An arginine with glutamates for neighbours marks an otherwise largely nonpolar helical surface of RuvC, a crossover junction endodeoxyribonuclease from the Patescibacteria group. This protein is our target, and the binder is a 64-residue minibinder that lays two helices against it. Every structure and binding effect here is computed, and nothing has been measured.

Target sequence: MFQQMQNKRQPTRSSFAKQKLSGHVQNRSIAIDPGYDRMGAAVFEGSTLIHSECFEPPKGGFAERLRAIHERVAALITEYSPSSLALETLFFSKNQTTAIKVAEARGVIELAAAEASIPVVEYSPQAVKTAVTGSGNADKEGVKKMAMLLLKLPEKKRLDDEYDAIALGVAHTASYKSTPL

Starting binder, our first lead: QSDEESDEEEFVEALLKQAERRADELGIENEKHREIFLRYVRRYLTAFGRGFFEELEEERRRRQ

Predicted complex (target, then binder):
């Protein structure tokens, strides 16, 4: 009768995964700043940032890089058990080759979310800027500084991709209601 | 359908054929996973194609 056995995957669970026994992590979310050279990721519980990173796939063939991106997103979803994934609505590139690569990177990210049965929510850049700064016309430095202030982030070296994911996560937590009824 | 809309559709389909070859290269053997991957790629490429042709038309007007 107990078919929930994936014995080797007995959830050793980060400390966050243990909360599943007291209720689902309805307000845990992951924000992804997609890219094929670098990928930003930020995990929130409610309005609290609990993880952020910039993932750089190994250099090599593009298929290997896409597999690495998919694997990293799937691993983050497994570790943090988010109930939603946020992406930024994308912008036009004038270069067809770049556009294809970005599309494929987003494709494997969205595939990882679909495999885990979590919804993907998209935000415009203006929505992110407005959520973080109160102005849809803020520049990237203004958004970055305000996100650091709102989240009381310590000063440390972070790549812009990580900050972009953090800002996206702020927008997502401010507007998304993940409580199922 | 206008000639510009037909060109846009052909543009997107050509890019999507590249994504199909990528799915094969990735070894996405599960048909449902392959369809999911390609569906998301198509959504993005459709938006890209629309913006790309809009920018090309603006550039042509500026050069005239």
């Amino acid at each position: 009768m107990f078919q929930q056995m994936q014995n080797k995957r007995q959830p050793t669970r980060s400390s966050f995964a243990k909360q599943k026994l007291s209720g689902h992590v309805q307000n845990r979310s992951i924000a992804i700043d997609p890219g094929y050279d670098r990928m930003g990721a930020a995990v929130f519980e409610g309005s609290t940032l609990i993880h952020s990173e910039c993932f750089e796939p190994p250099k090599g063939g593009f298929a290997e890089r896409l597999r690495a991106i998919h694997e990293r997103v799937a691993a983050l979803i497994t570790e943090y058990s988010p109930s939603s994934l946020a992406l930024e609505t994308l912008f036009f590139s004038k270069n067809q080759t770049t556009a294809i690569k970005v599309a494929e990177a987003r494709g494997v990210i969205e595939l990882a979310a679909a495999e885990a049965s979590i919804p993907v929510v998209e935000y415009s850049p203006q929505a992110v800027k407005t959520a973080v700064t109160g102005s849809g016309n803020a520049d990237k430095e203004g958004v970055k500084k305000m996100a650091m202030l709102l989240l009381k982030l310590p000063e440390k070296k972070r790549l812009d991709d990580e900050y972009d994911a953090i800002a996206l996560g702020v927008a997502h937590t401010a507007s998304y209601k993940s409580t199922p009824l | 359908q206008s000639d510009e809309e037909s060109d846009e559709e052909e543009f997107v389909e050509a890019l999507l054929k590249q994504a199909e070859r990528r799915a094969d290269e990735l070894g996405i053997e599960n048909e449902k996973h392959r369809e999911i991957f390609l569906r998301y790629v198509r959504r993005y490429l459709t938006a890209f194609g629309r913006g790309f042709f809009e920018e090309l038309e603006e550039e042509r007007r500026r050069r005239q």

Changes are always in the binder, and each mutant is built on and compared with the current lead.

## Mutant 1

In helix 1, A19 grazes target E104, while F37 in helix 2 rests on target E104, G107 and V108. What do A19N and F37W do?

Result: They are expected to hurt badly, and no reliable complex emerges. Both side chains grow, so crowding is a possible cause.

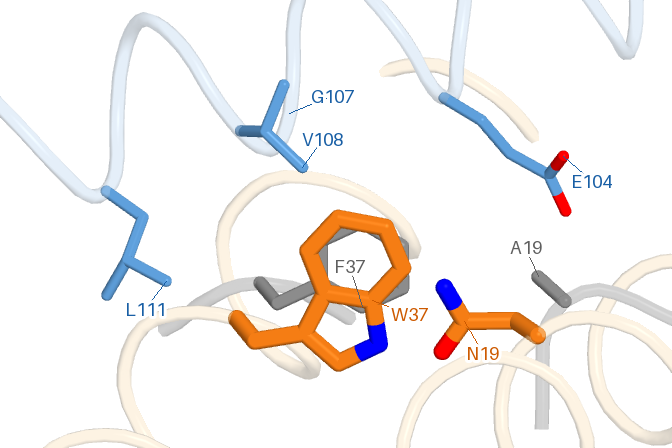
F37W and A19N near target E104, G107 and V108, with old side chains gray, new ones orange and target residues blue. Here and below, any dashes link polar atoms that lie close in one sampled model; the description keeps to bonds found in a majority of the models.

## Mutant 2

L26 in helix 1 touches target A63, L66 and R67, with a backbone hydrogen bond to R67. Does L26I matter?

Result: This mutant is more likely to bind, by the model, and becomes the current lead. Its contacts are unchanged and do not explain the gain.

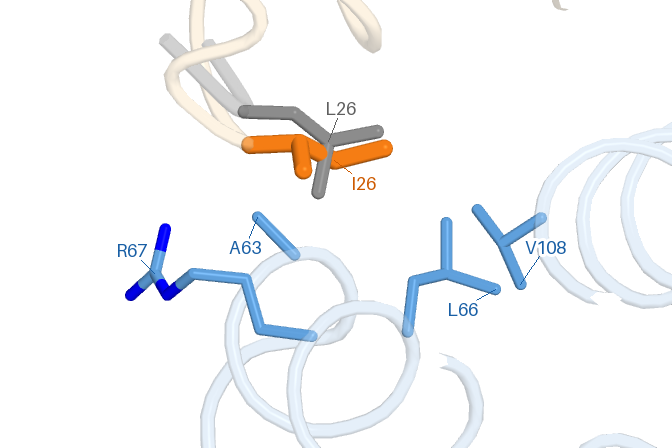
L26I beside target A63, L66 and R67.

## Mutant 3

R22 lies against target F62, A63 and L66 and forms a salt bridge with E104. In helix 2, Y40 touches target E110, and Y44 covers target L90, V102, A103 and R106, the site's arginine. How do R22Y, Y40F and Y44E fare?

Result: Binding is far less likely, by the model. Y22 keeps only target F62 and E104, without the bridge, and F40 adds target L111. E44 pairs with target R106 but nears the like charges of E110 and E122. Packing also thins elsewhere, so the cause is unclear.

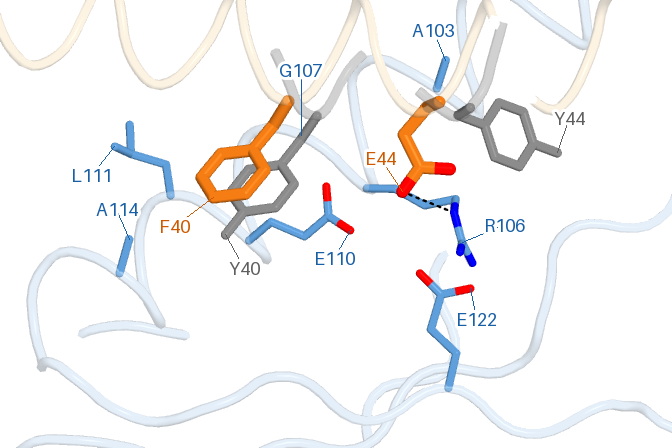
Y44E and Y40F near target R106, E110 and E122.

## Mutant 4

E25 makes a backbone hydrogen bond to target R67, V41 sits on target A103, and A47 meets target F91. What follows from E25M, V41Y and A47I?

Result: The trio is expected to hurt greatly, leaving no trustworthy placement of the binder. Tyrosine may be too large at 41, though it is not tested alone.

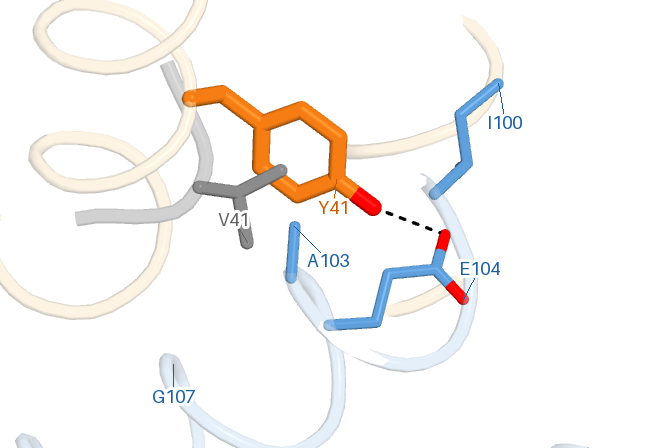
V41Y near target I100, A103 and E104.

## Mutant 5

Y44 spans target L90, V102, A103 and R106. What about Y44E by itself?

Result: It is expected to make little difference, and the lead stays. A salt bridge to target R106 may offset the lost packing and the nearby target E110 and E122. This change alone cannot account for mutant 3.

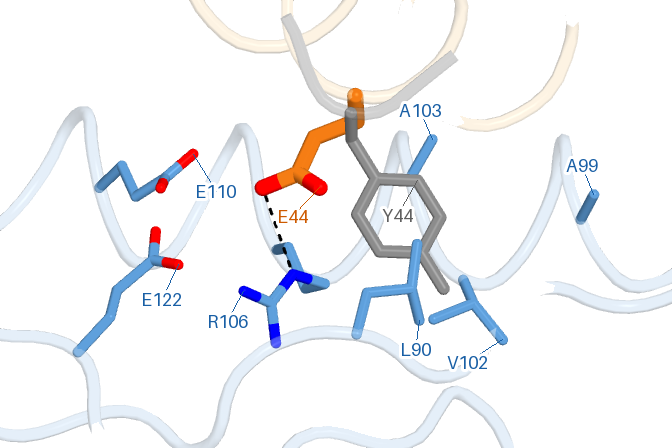
Y44E among target A103, R106, E110 and E122.

## Mutant 6

Toward opposite ends of helix 2, H33 touches target L111 and E115, and G51 has no lasting contact. What do H33K and G51Q bring?

Result: The pair is expected to help and joins the lead. K33 forms a salt bridge with target E115. Q51 lies against target F92 and hydrogen-bonds to its backbone, and binder F48 now reaches F92 too. Either end could supply the gain.

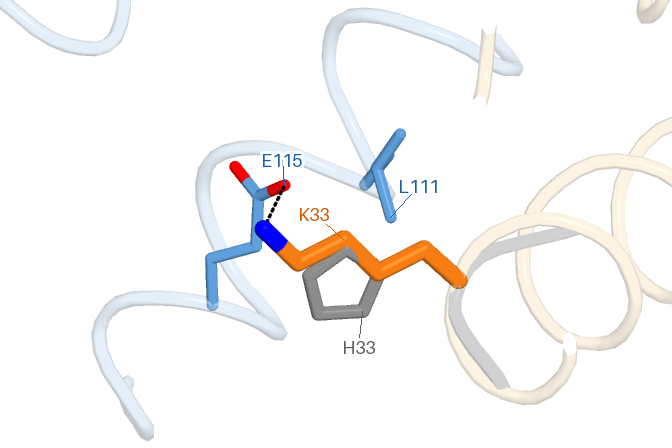
H33K beside target L111 and E115.

## Mutant 7

V41 touches target A103, and L45 touches target I100 and A103. How do V41L and L45F compare?

Result: By the model, this mutant is less likely to bind, and we drop it. Both positions keep their partners and L41 reaches target E104, but binder F37 loses E104. Added bulk may disturb the close fit of the helices.

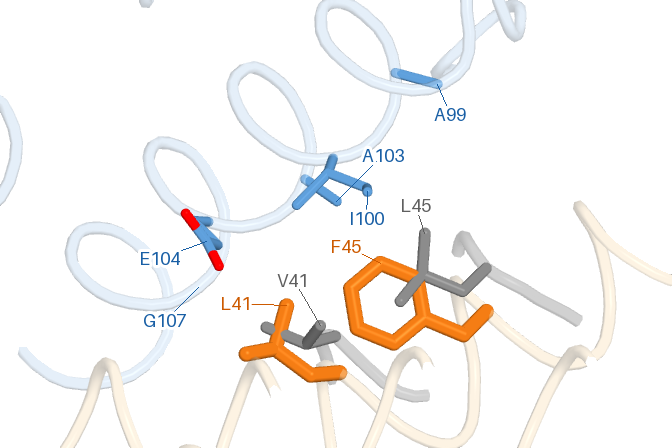
V41L and L45F facing target I100, A103 and E104.

## Mutant 8

F37 covers target E104, G107 and V108, Y40 meets target E110, and F48 lies on target F92, Q96 and A99. What happens with F37T, Y40A and F48L?

Result: They are expected to hurt severely, and the binder finds no dependable position. Removing these rings together probably strips away too much buried surface.

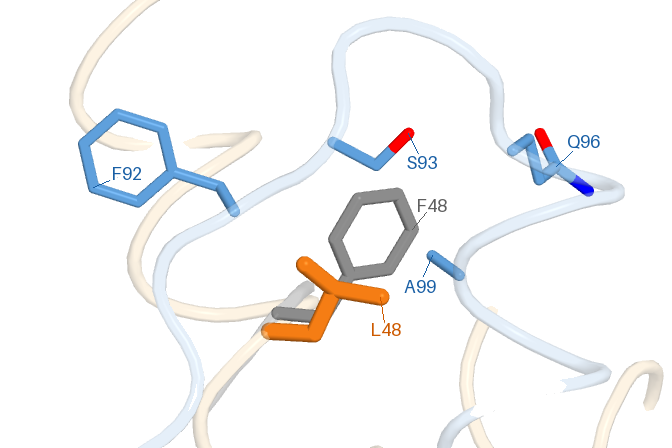
F48L near target F92, Q96 and A99.

## Mutant 9

Y40 rests on target E110, and Q51 both touches and hydrogen-bonds to target F92. Do Y40F and Q51V shift anything?

Result: Binding is about as likely as before, by the model, so the lead stands. Both keep their packing, suggesting that the hydroxyl and the lost hydrogen bond are dispensable. Suspicion for mutant 3 now leans toward R22Y.

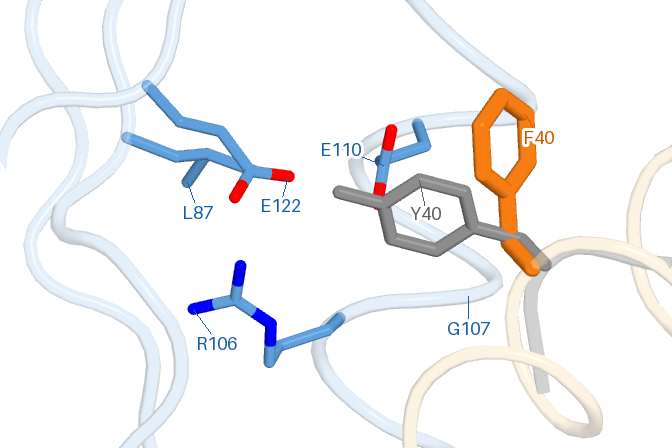
Y40F near target R106 and E110.

## Mutant 10

K33 pairs with target E115, Y44 covers target F92, V102, A103 and R106, and L45 touches target I100 and A103. Where do K33L, Y44D and L45H take us?

Result: The combination is expected to hurt and is discarded. D44 bridges to target R106, but L33 trades its salt bridge for contact with target L111, and H45 loses target A103. Binder I26 and F37 also shed packing, so the blame may be shared.

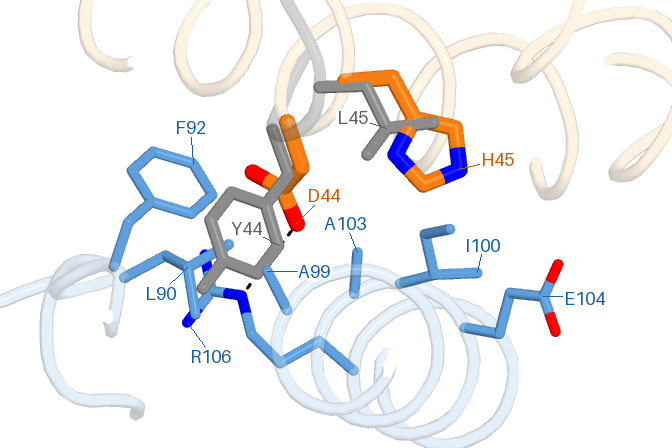
Y44D and L45H near target I100, A103 and R106.

## Mutant 11

S6 has no steady partner, L15 in helix 1 touches target I100, and Y44 still covers target F92, V102, A103 and R106. What of S6R, L15M and Y44D?

Result: Binding is more likely, by the model, and this becomes the current lead. R6 remains free, while the longer M15 adds target Q96. D44 touches target L90 and pairs with R106, despite nearby E110. Binder E59 gains a bridge to target K94, though binder R43 nears the like charge of target R106. Better packing and charge pairing may both contribute.

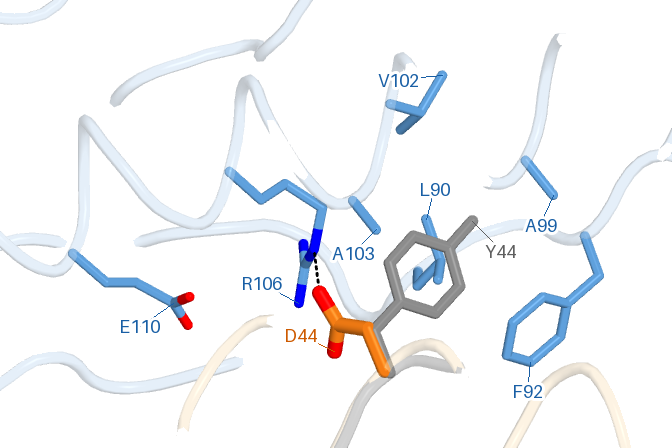
Y44D near target L90, R106 and E110.

## Mutant 12

L45 sits against target I100 and A103. What does L45Y do?

Result: It is expected to hurt, so leucine stays. Y45 adds a hydrogen bond to target E104, but binder F37 loses E104 and binder V41 loses target A103. In this setting, the ring may unsettle its neighbours.

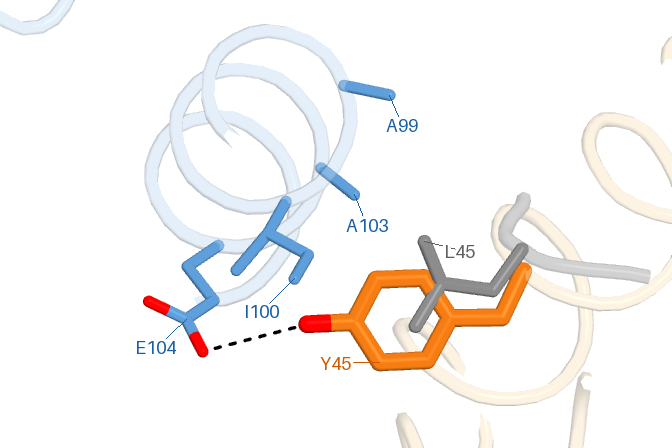
L45Y facing target I100, A103 and E104.

## Mutant 13

I28, in the loop between the helices, touches target L111, and V41 touches target A103. How about I28A with V41I?

Result: The model makes this mutant less likely to bind, and it is set aside. A28 no longer reaches the target, while I41 adds target E104. Lost nonpolar contact or extra bulk could be responsible.

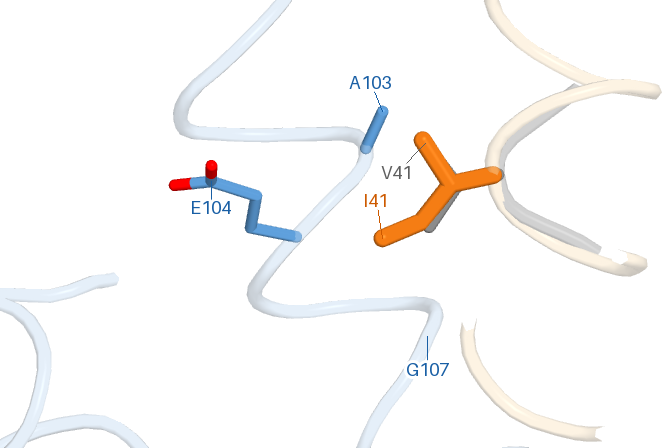
V41I near target A103, E104 and G107.

## Mutant 14

I28 meets target L111, and F52 only brushes target K94. What comes of I28L and F52Y?

Result: They are expected neither to help nor to hurt, and are not kept. The contacts persist, suggesting that either large aliphatic residue serves at 28.

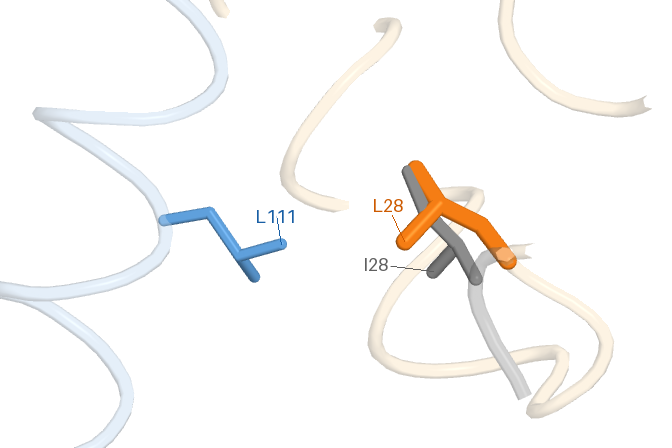
I28L beside target L111.

## Mutant 15

A14 in helix 1 has no steady target contact. Does A14K register?

Result: The likelihood of binding barely moves, by the model, and the lead holds. K14 also stays clear of the target. The bridge from binder E59 to target K94 disappears, so it probably matters little.

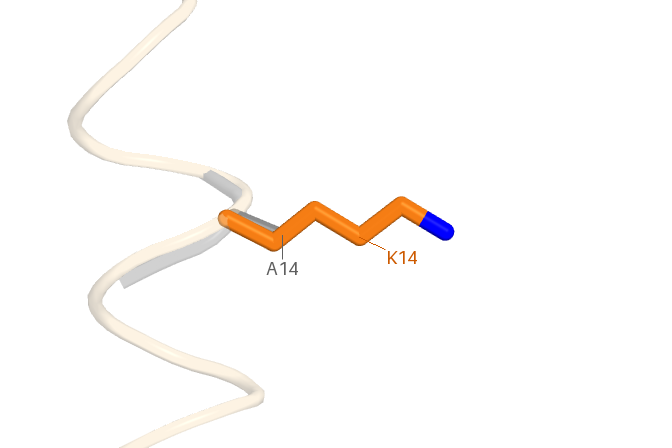
A14K, with no target residue close enough to draw.

## Mutant 16

A19 grazes target E104, R21 has no regular partner, and L45 touches target I100 and A103. What do A19S, R21K and L45Y do together?

Result: No real change in binding is expected, and the lead is retained. S19 hydrogen-bonds to target E104, K21 stays free, and Y45 keeps leucine's partners, while binder V41 shifts from target A103 to E104. The serine may offset the cost that L45Y shows alone.

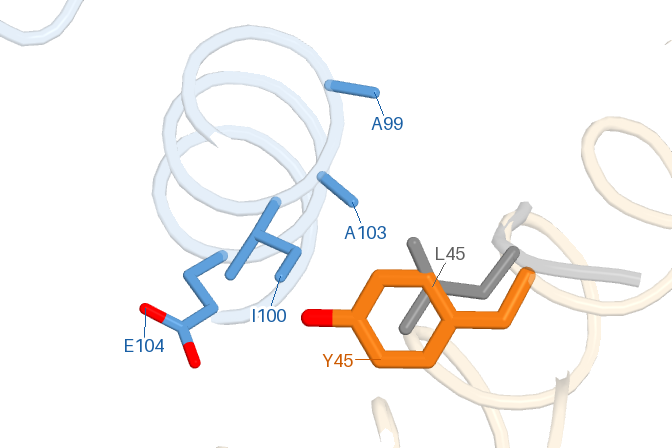
L45Y near target I100, A103 and E104.

## What the target wants

The best design is mutant 11, carrying S6R, L15M, L26I, H33K, Y44D and G51Q. By the model, it is far more likely to bind than the start, and its interface is predicted with confidence.

Final binder: QSDEERDEEEFVEAMLKQAERRADEIGIENEKKREIFLRYVRRDLTAFGRQFFEELEEERRRRQ

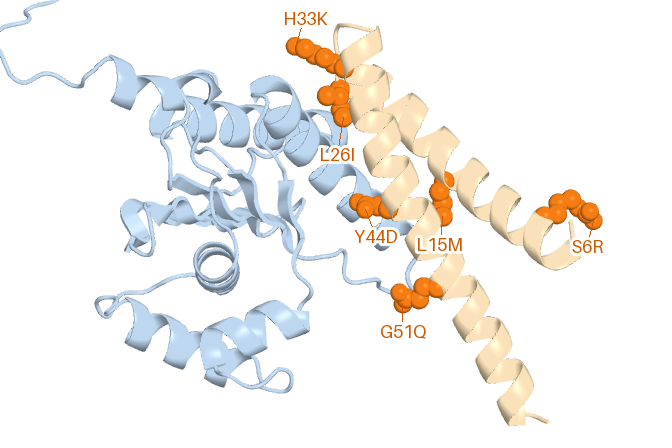
The final complex, with the target pale blue, the binder pale orange and side chains that differ from the start as orange spheres.

The predictions favor a nonpolar core: isoleucine at binder 26 against target A63, L66 and R67, a large aliphatic residue at 28 on target L111, and methionine at 15 on target Q96 and I100. Aromatic rings at binder 37, 40 and 48 extend it along the target's helix. Opposite target A103, the modest V41 and L45 are preferred.

Around this core they favor complementary charges, with binder R22 at target E104, K33 at target E115, and R43 at target E110 and E122. Binder 44 accepts an acid facing target R106, and glutamine or valine at 51 can cover target F92.

They argue against added bulk at binder 41 or 45, removing the rings together, and giving up the charges at 22 or 33, although most of these warnings rest on combined changes.